# Nanobody substitutions against an HTH LysR-type protein

Target, from the HTH LysR-type domain-containing protein of Pararhodobacter oceanensis: MNDAQRDYDIARLRTFVAIVKTGDLQAAAEQLKTSHAQVSVRLRSLEDHWGVELFKRTPSGMILTAAGAALLPKARAILAESNPNPIRKRHDPGG

Starting nanobody: QVQLQESGGGLVQAGGSLRLSCAASGNIVSTYNMGWYRQAPGKEREFVAAIRYNGSIYYADSVKGRFTISRDNAKNTVYLQMNSLKPEDTAVYYCASGGGEYWGQGTQVTVSS

Backbone model:
């Protein structure tokens, strides 16, 4: 089992979801308790992996592209499976 | 899941004023970026105003000095005060939160000359 690769894959998807929720790389970093640089690296890694841009940069912050919107339900499904104890409730209203 | 509901749109003569509201069902207005966008018929949706989670405010050049974005964290609501309205401001106005995960249904603003 390659726990380090799985943890990295999950961290990238959690980072994507945090950017979707907040709209902001710095706000996502604060929620994930990591650096802005790490958030940027993880997002770029995902975009390179899929060969698409997941967000547009706008004055209101980071806004999902069509590709990002298509990835979102898949990312949430993967993250839900990686947490096999569903009784531990997320208090996040956005899910 | 967050829901956004816009209100306050309508028909107004040029030079008039309207105040739009965007009520959020979740406690997100103080922690997520919030923005107003608009879409006129046959045009792409365009940025109007944003208030970022840290309080920084941004406006499109076409609305600076006429529109004011604000928020009321206790009511979980974002506002857009629109003054000195022009026919060119006619559009459906949308509220969005975060990275565009949540969008309202839009409210029509029509400015007659």

The target site comprised helical residues I19–T22, Q26, A27, E30, Q31 and R76, the G23–D24 turn, the T58–G61 loop and the M62–L64 strand. The nanobody, numbered sequentially along its chain, met it with all three CDRs and part of the framework. All structures and binding effects described here were inferred by computation, not observed.

Each round was compared with the parent sequence, the best design up to that point.

## Round 1: Y53→L/Y58→V

Y53→L/Y58→V came out far behind in the prediction. In the nanobody's CDR2, Y53 had rested against target D24 and A27, and Y58 against target P59. The variant had no reliable pose. Smaller aliphatic groups may have covered these surfaces poorly, but neither substitution was tested alone.

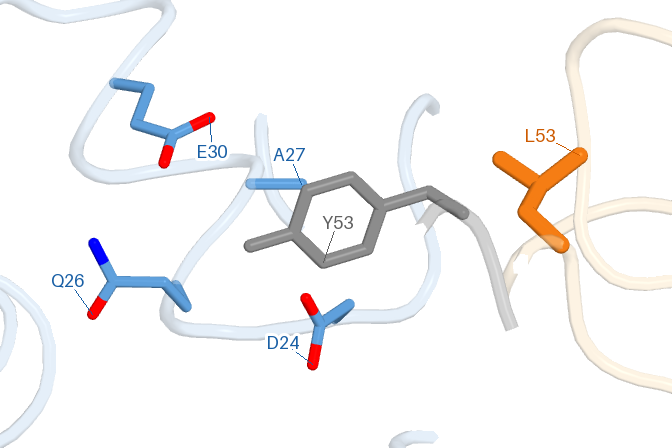
Y53→L beside target D24, Q26, A27 and E30, with the old side chain gray, the new one orange and target residues blue. Here and below, any dashes link polar atoms that lie close in one sampled model; only those that persist from model to model count as bonds in the text.

## Round 2: G100→F

G100→F left predicted affinity essentially unchanged. This CDR3 glycine had only grazed target V20, I63 and L64, whereas phenylalanine lay against I63. The ring evidently fitted, but the added hydrophobic contact brought no net benefit, and G100 stayed.

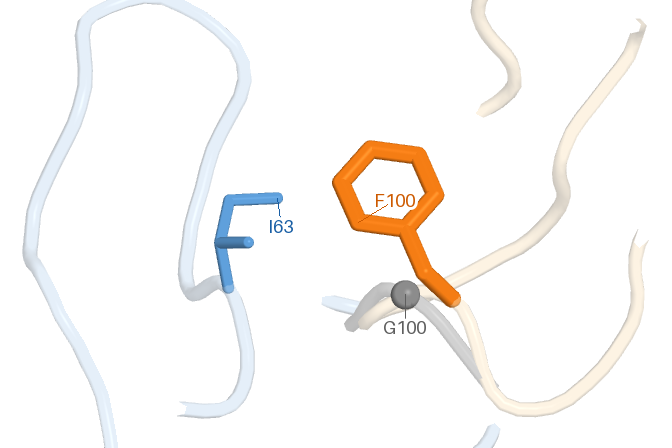
G100→F beside target I63.

## Round 3: N33→A/G98→A

With N33→A/G98→A, predicted affinity decreased sharply. N33 in CDR1 had made a backbone-to-backbone hydrogen bond with target T22 and had also bonded to the backbones of G23 and S60. G98 in CDR3 had brushed target V20–G23, M62 and I63. No dependable pose emerged. Losing the asparagine amide, crowding position 98 with a methyl group, or both could have been responsible.

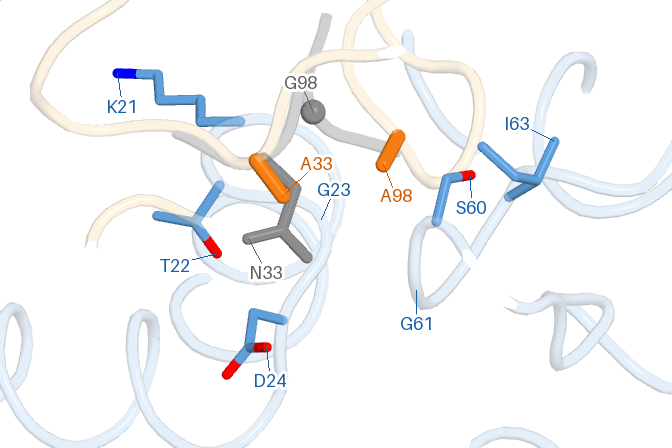
N33→A/G98→A laid onto the parent pose, with target K21–D24, S60, G61 and I63.

## Round 4: Y53→L/G100→S

Y53→L/G100→S underperformed badly in silico. It removed the CDR2 ring from target D24 and A27 and added a hydroxyl near I63, leaving the binding pose uncertain. Since position 100 had tolerated phenylalanine and Y53→L had also featured in round 1, the lost tyrosine was the likelier cause.

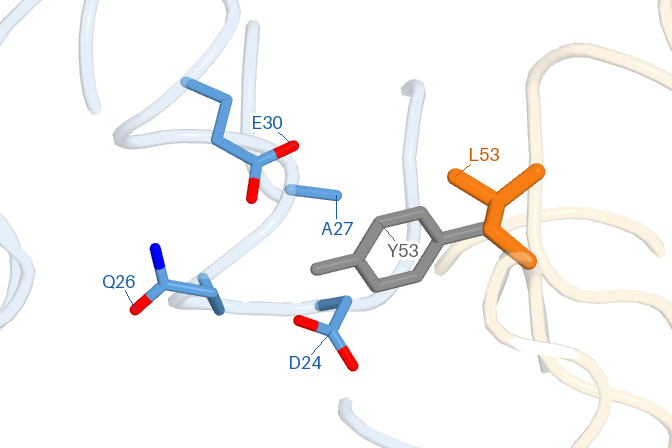
Y53→L laid onto the parent pose, with target D24, Q26, A27 and E30.

## Round 5: Y32→V/Y58→W

Y32→V/Y58→W was superior by the score and became the parent sequence. Valine in CDR1 kept the tyrosine's contacts with target K21 and T22, while tryptophan kept the contact with P59. Elsewhere, nanobody E101 lost touch with target L72. A broad indole is a plausible partner for a proline ring, but the gain could not be assigned to either substitution.

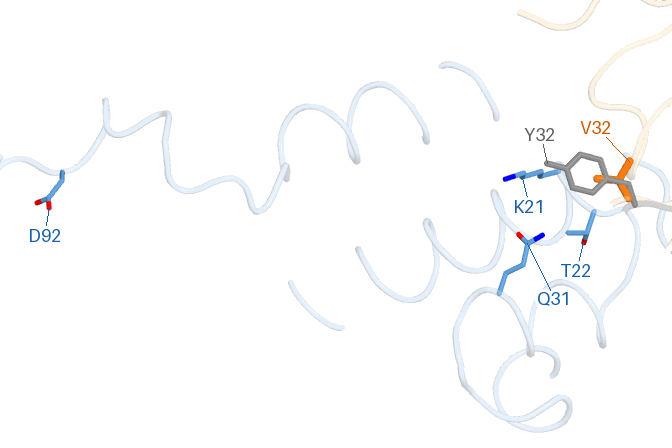
Y32→V with target K21, T22, Q31 and D92.

## Round 6: V32→D/R52→L

Predicted affinity fell steeply with V32→D/R52→L, and the complex could not be placed with confidence. V32 had lain against target K21 and T22, and R52 in CDR2 had formed a salt bridge with target D24. Leucine could not replace that charge pairing, and aspartate added negative charge near an acidic turn. Either change may have hurt.

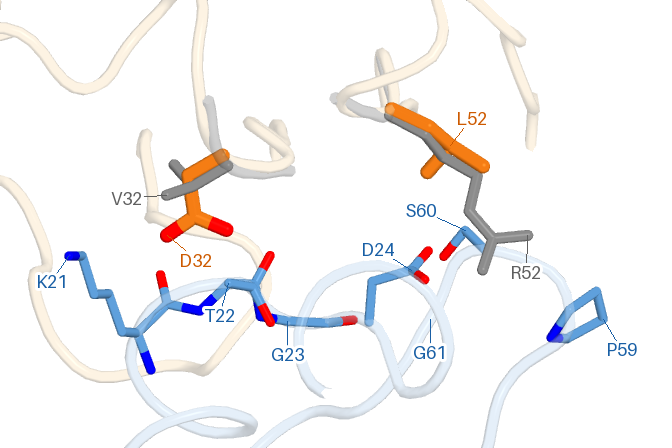
V32→D/R52→L laid onto the parent pose, with target K21–D24 and P59–G61.

## Round 7: V32→I/Y53→N

V32→I/Y53→N proved far inferior by the score and gave no trustworthy pose. In the parent sequence, Y53 had covered target D24 and A27 and hydrogen-bonded to E30. Asparagine lacked both that surface and that reach. Isoleucine was a milder change beside target K21 and T22, so suspicion again fell on position 53, without proof.

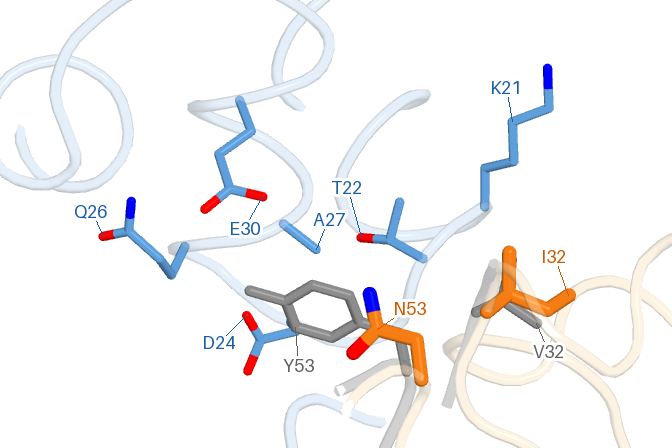
V32→I/Y53→N with target K21, T22, D24, Q26, A27 and E30.

## Round 8: G99→Y

G99→Y on its own fell far behind in the prediction. G99 had held CDR3 against the target through backbone-to-backbone hydrogen bonds with V20 and L64. With tyrosine there, no convincing pose was found, suggesting that the ring obstructed the close approach those bonds required.

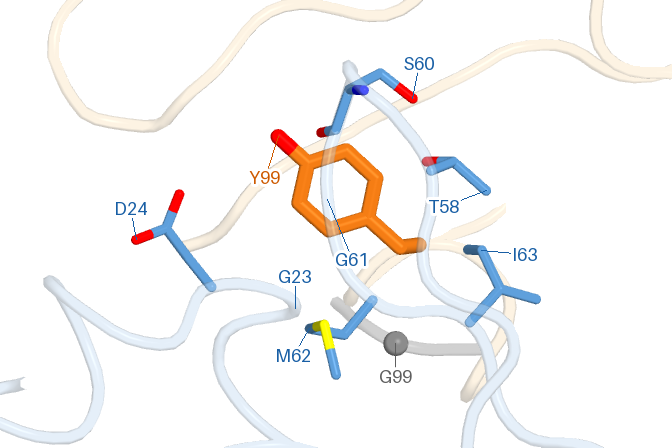
G99→Y laid onto the parent pose, with target G23, D24, T58 and S60–I63.

## Round 9: G98→R

The single substitution G98→R greatly decreased predicted affinity. Glycine had sat in light contact with the end of the target helix around V20–G23 and with M62 and I63. The arginine variant lacked a credible pose. A long, charged side chain probably had no room there, consistent with round 3, where even alanine was part of a large drop.

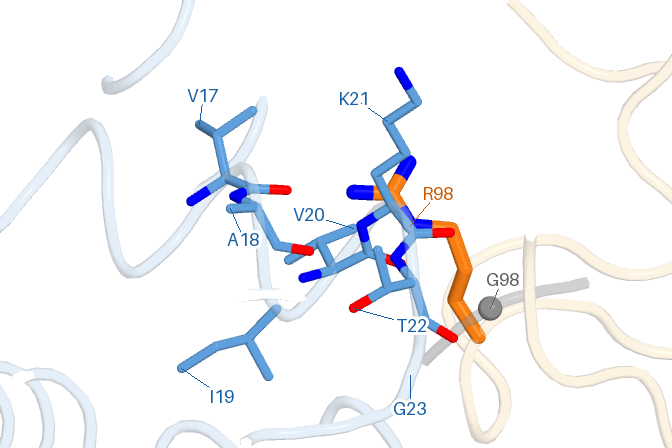
G98→R laid onto the parent pose, with target V17–G23.

## Round 10: G99→R

G99→R underperformed by a wide margin in silico, again without a reliable pose. The glycine's backbone bonds to target V20 and L64 had positioned it beside a largely nonpolar patch. Arginine would have brought both bulk and an unpartnered charge to that spot.

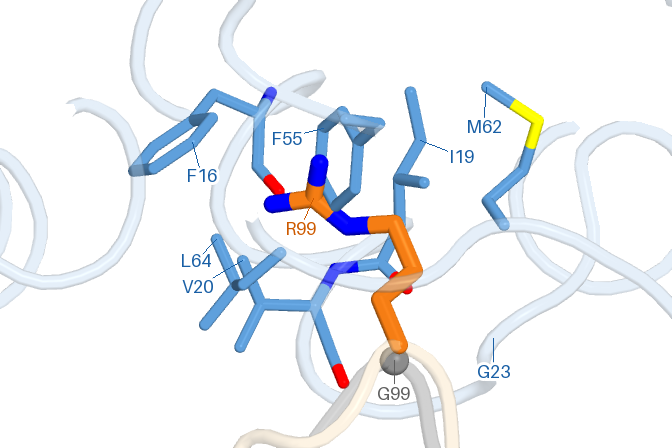
G99→R laid onto the parent pose, with target F16, I19, V20, G23, F55, M62 and L64.

## Round 11: G99→M/E101→Y

G99→M/E101→Y was inferior by the score. The pose shifted, and methionine nestled against target V20, G23, F55, M62 and I63, keeping the backbone bond to V20 but losing the one to L64. Also in CDR3, E101 had touched target V20 and formed a salt bridge with R76. Tyrosine hydrogen-bonded to R76 instead and spread over V17, V20, K21 and L72. The extra packing apparently did not repay the lost polar interactions.

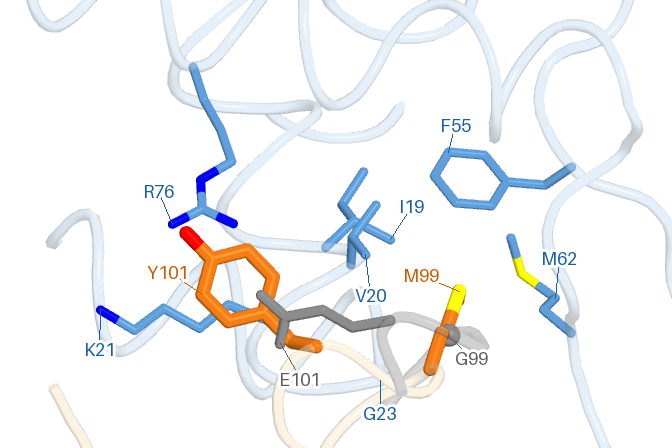
G99→M/E101→Y with target I19, V20, K21, G23, F55, M62 and R76.

## Round 12: S97→I

For S97→I, predicted affinity decreased substantially. Neither side chain at this CDR3 position made a lasting target contact. Nanobody E101 regained target L72, while V32 lost K21. These small changes did not explain the size of the drop, though a branched side chain may have disturbed the loop's shape.

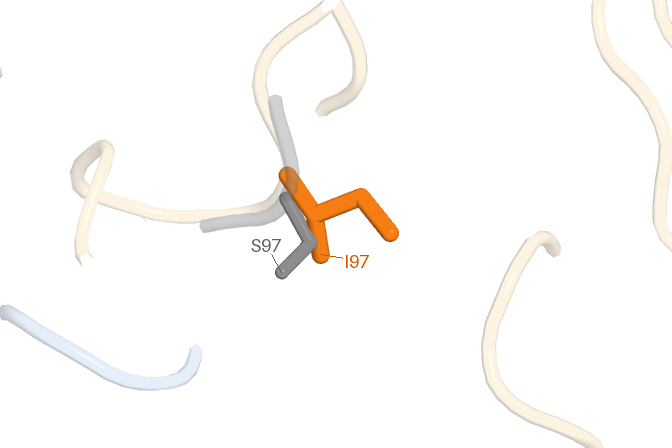
S97→I, with no target residue near enough to draw.

## Round 13: V32→N

V32→N came out ahead in the prediction and was carried forward. Asparagine touched target K21 and T22 just as valine had, so the contacts did not account for the gain. A neutral amide may simply have suited these polar neighbours better.

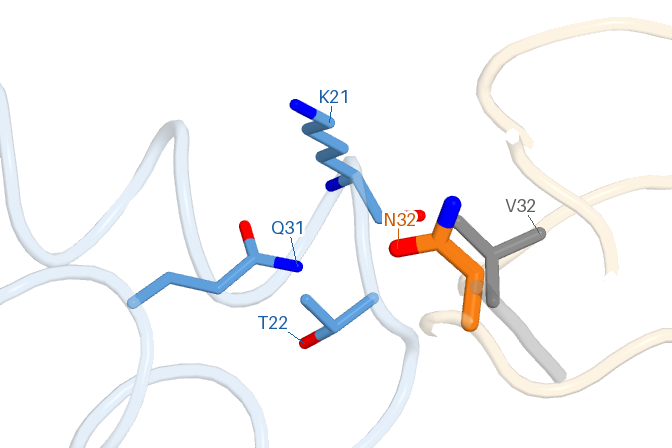
V32→N with target K21, T22 and Q31.

## Round 14: A50→G

A50→G outperformed the parent sequence in silico and replaced it. Alanine in CDR2 had pressed against target S60, which glycine only skimmed. Nanobody N33 gained a hydrogen bond to target D24, and framework residues Y37 and F47 picked up target I63 and T58, respectively, although Y53 lost Q26. Removing the methyl group may have let the target loop settle closer to the framework.

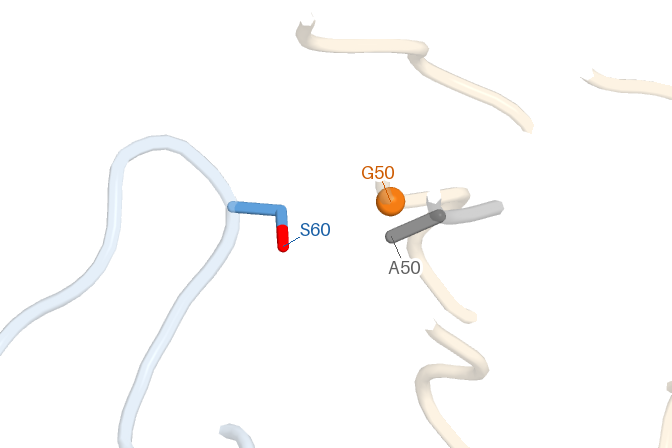
A50→G beside target S60.

## Round 15: I57→T

I57→T finished far behind in the prediction. This CDR2 position had no consistent target contact with either residue, yet nanobody F47 lost target T58, R52 lost S60 and W103 lost I63. The effect appeared indirect, perhaps because isoleucine had helped hold CDR2 in shape.

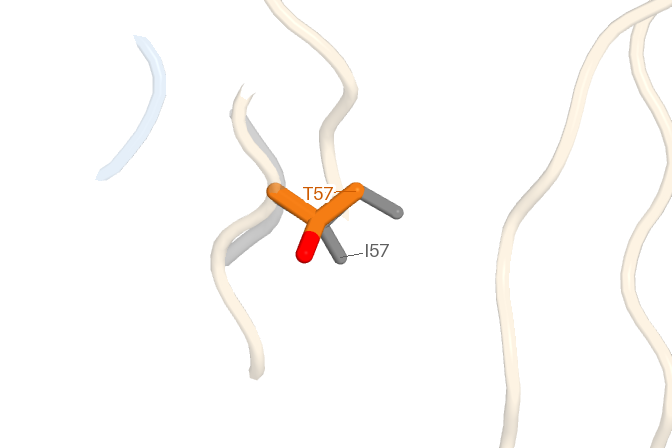
I57→T, with no target residue near enough to draw.

## Round 16: Y53→R/G99→S

Y53→R/G99→S was markedly inferior by the score. Arginine formed salt bridges with target D24 and E30 and still touched A27. Serine preserved the backbone bonds to target V20 and L64, added bonds to the I19 and M62 backbones, and contacted V20, F55 and I63. Nanobody N32 traded packing on target K21 for a bond to its backbone, W58 bonded to the P59 backbone, and N33 lost D24. The many new contacts did not explain the decline, which may have reflected the cost of burying polar groups. The variant was set aside.

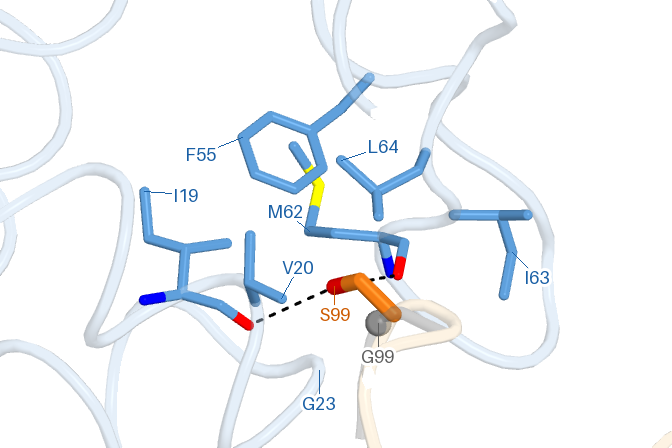
G99→S with target I19, V20, G23, F55 and M62–L64.

## The resulting design

The best design was that of round 14, carrying Y32→N/A50→G/Y58→W. It came out far ahead of the start in the prediction, with a confidently modelled interface.

Final nanobody: QVQLQESGGGLVQAGGSLRLSCAASGNIVSTNNMGWYRQAPGKEREFVAGIRYNGSIWYADSVKGRFTISRDNAKNTVYLQMNSLKPEDTAVYYCASGGGEYWGQGTQVTVSS

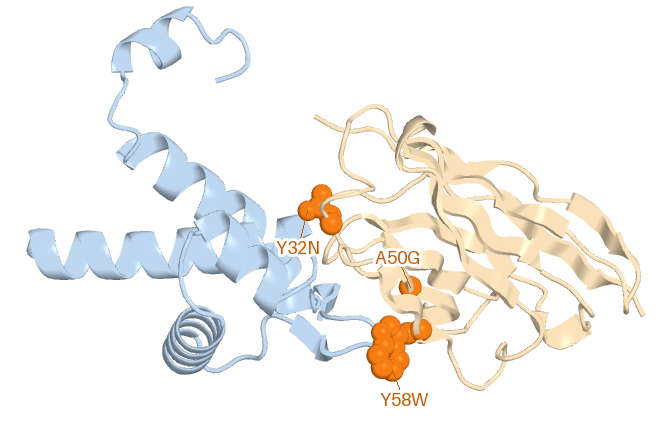
The final complex, with the target pale blue, the nanobody pale orange and side chains that differ from the start as orange spheres.

## What the predictions favored

The predictions favored a close fit built on backbone hydrogen bonds. Nanobody G99 paired with target V20 and L64, and N33 bonded to T22, G23, D24 and S60. Salt bridges from R52 to target D24 and from E101 to target R76 completed the polar anchors, although N33, R52 and E101 were only ever replaced alongside another residue.

Aromatic side chains covered the surrounding surface: Y53 on target D24 and A27, W58 on P59 and S60, F47 on T58–S60, and Y37 and W103 on I63. Among the residues tried, the predictions preferred asparagine at nanobody position 32 and glycine at 50, while phenylalanine at 100 made no difference.

They argued against adding side chains at G98 or G99, and against replacing Y53, since every such variant fell behind. S97→I and I57→T were also costly despite lying away from the target. Extra contacts alone were a poor guide to predicted affinity.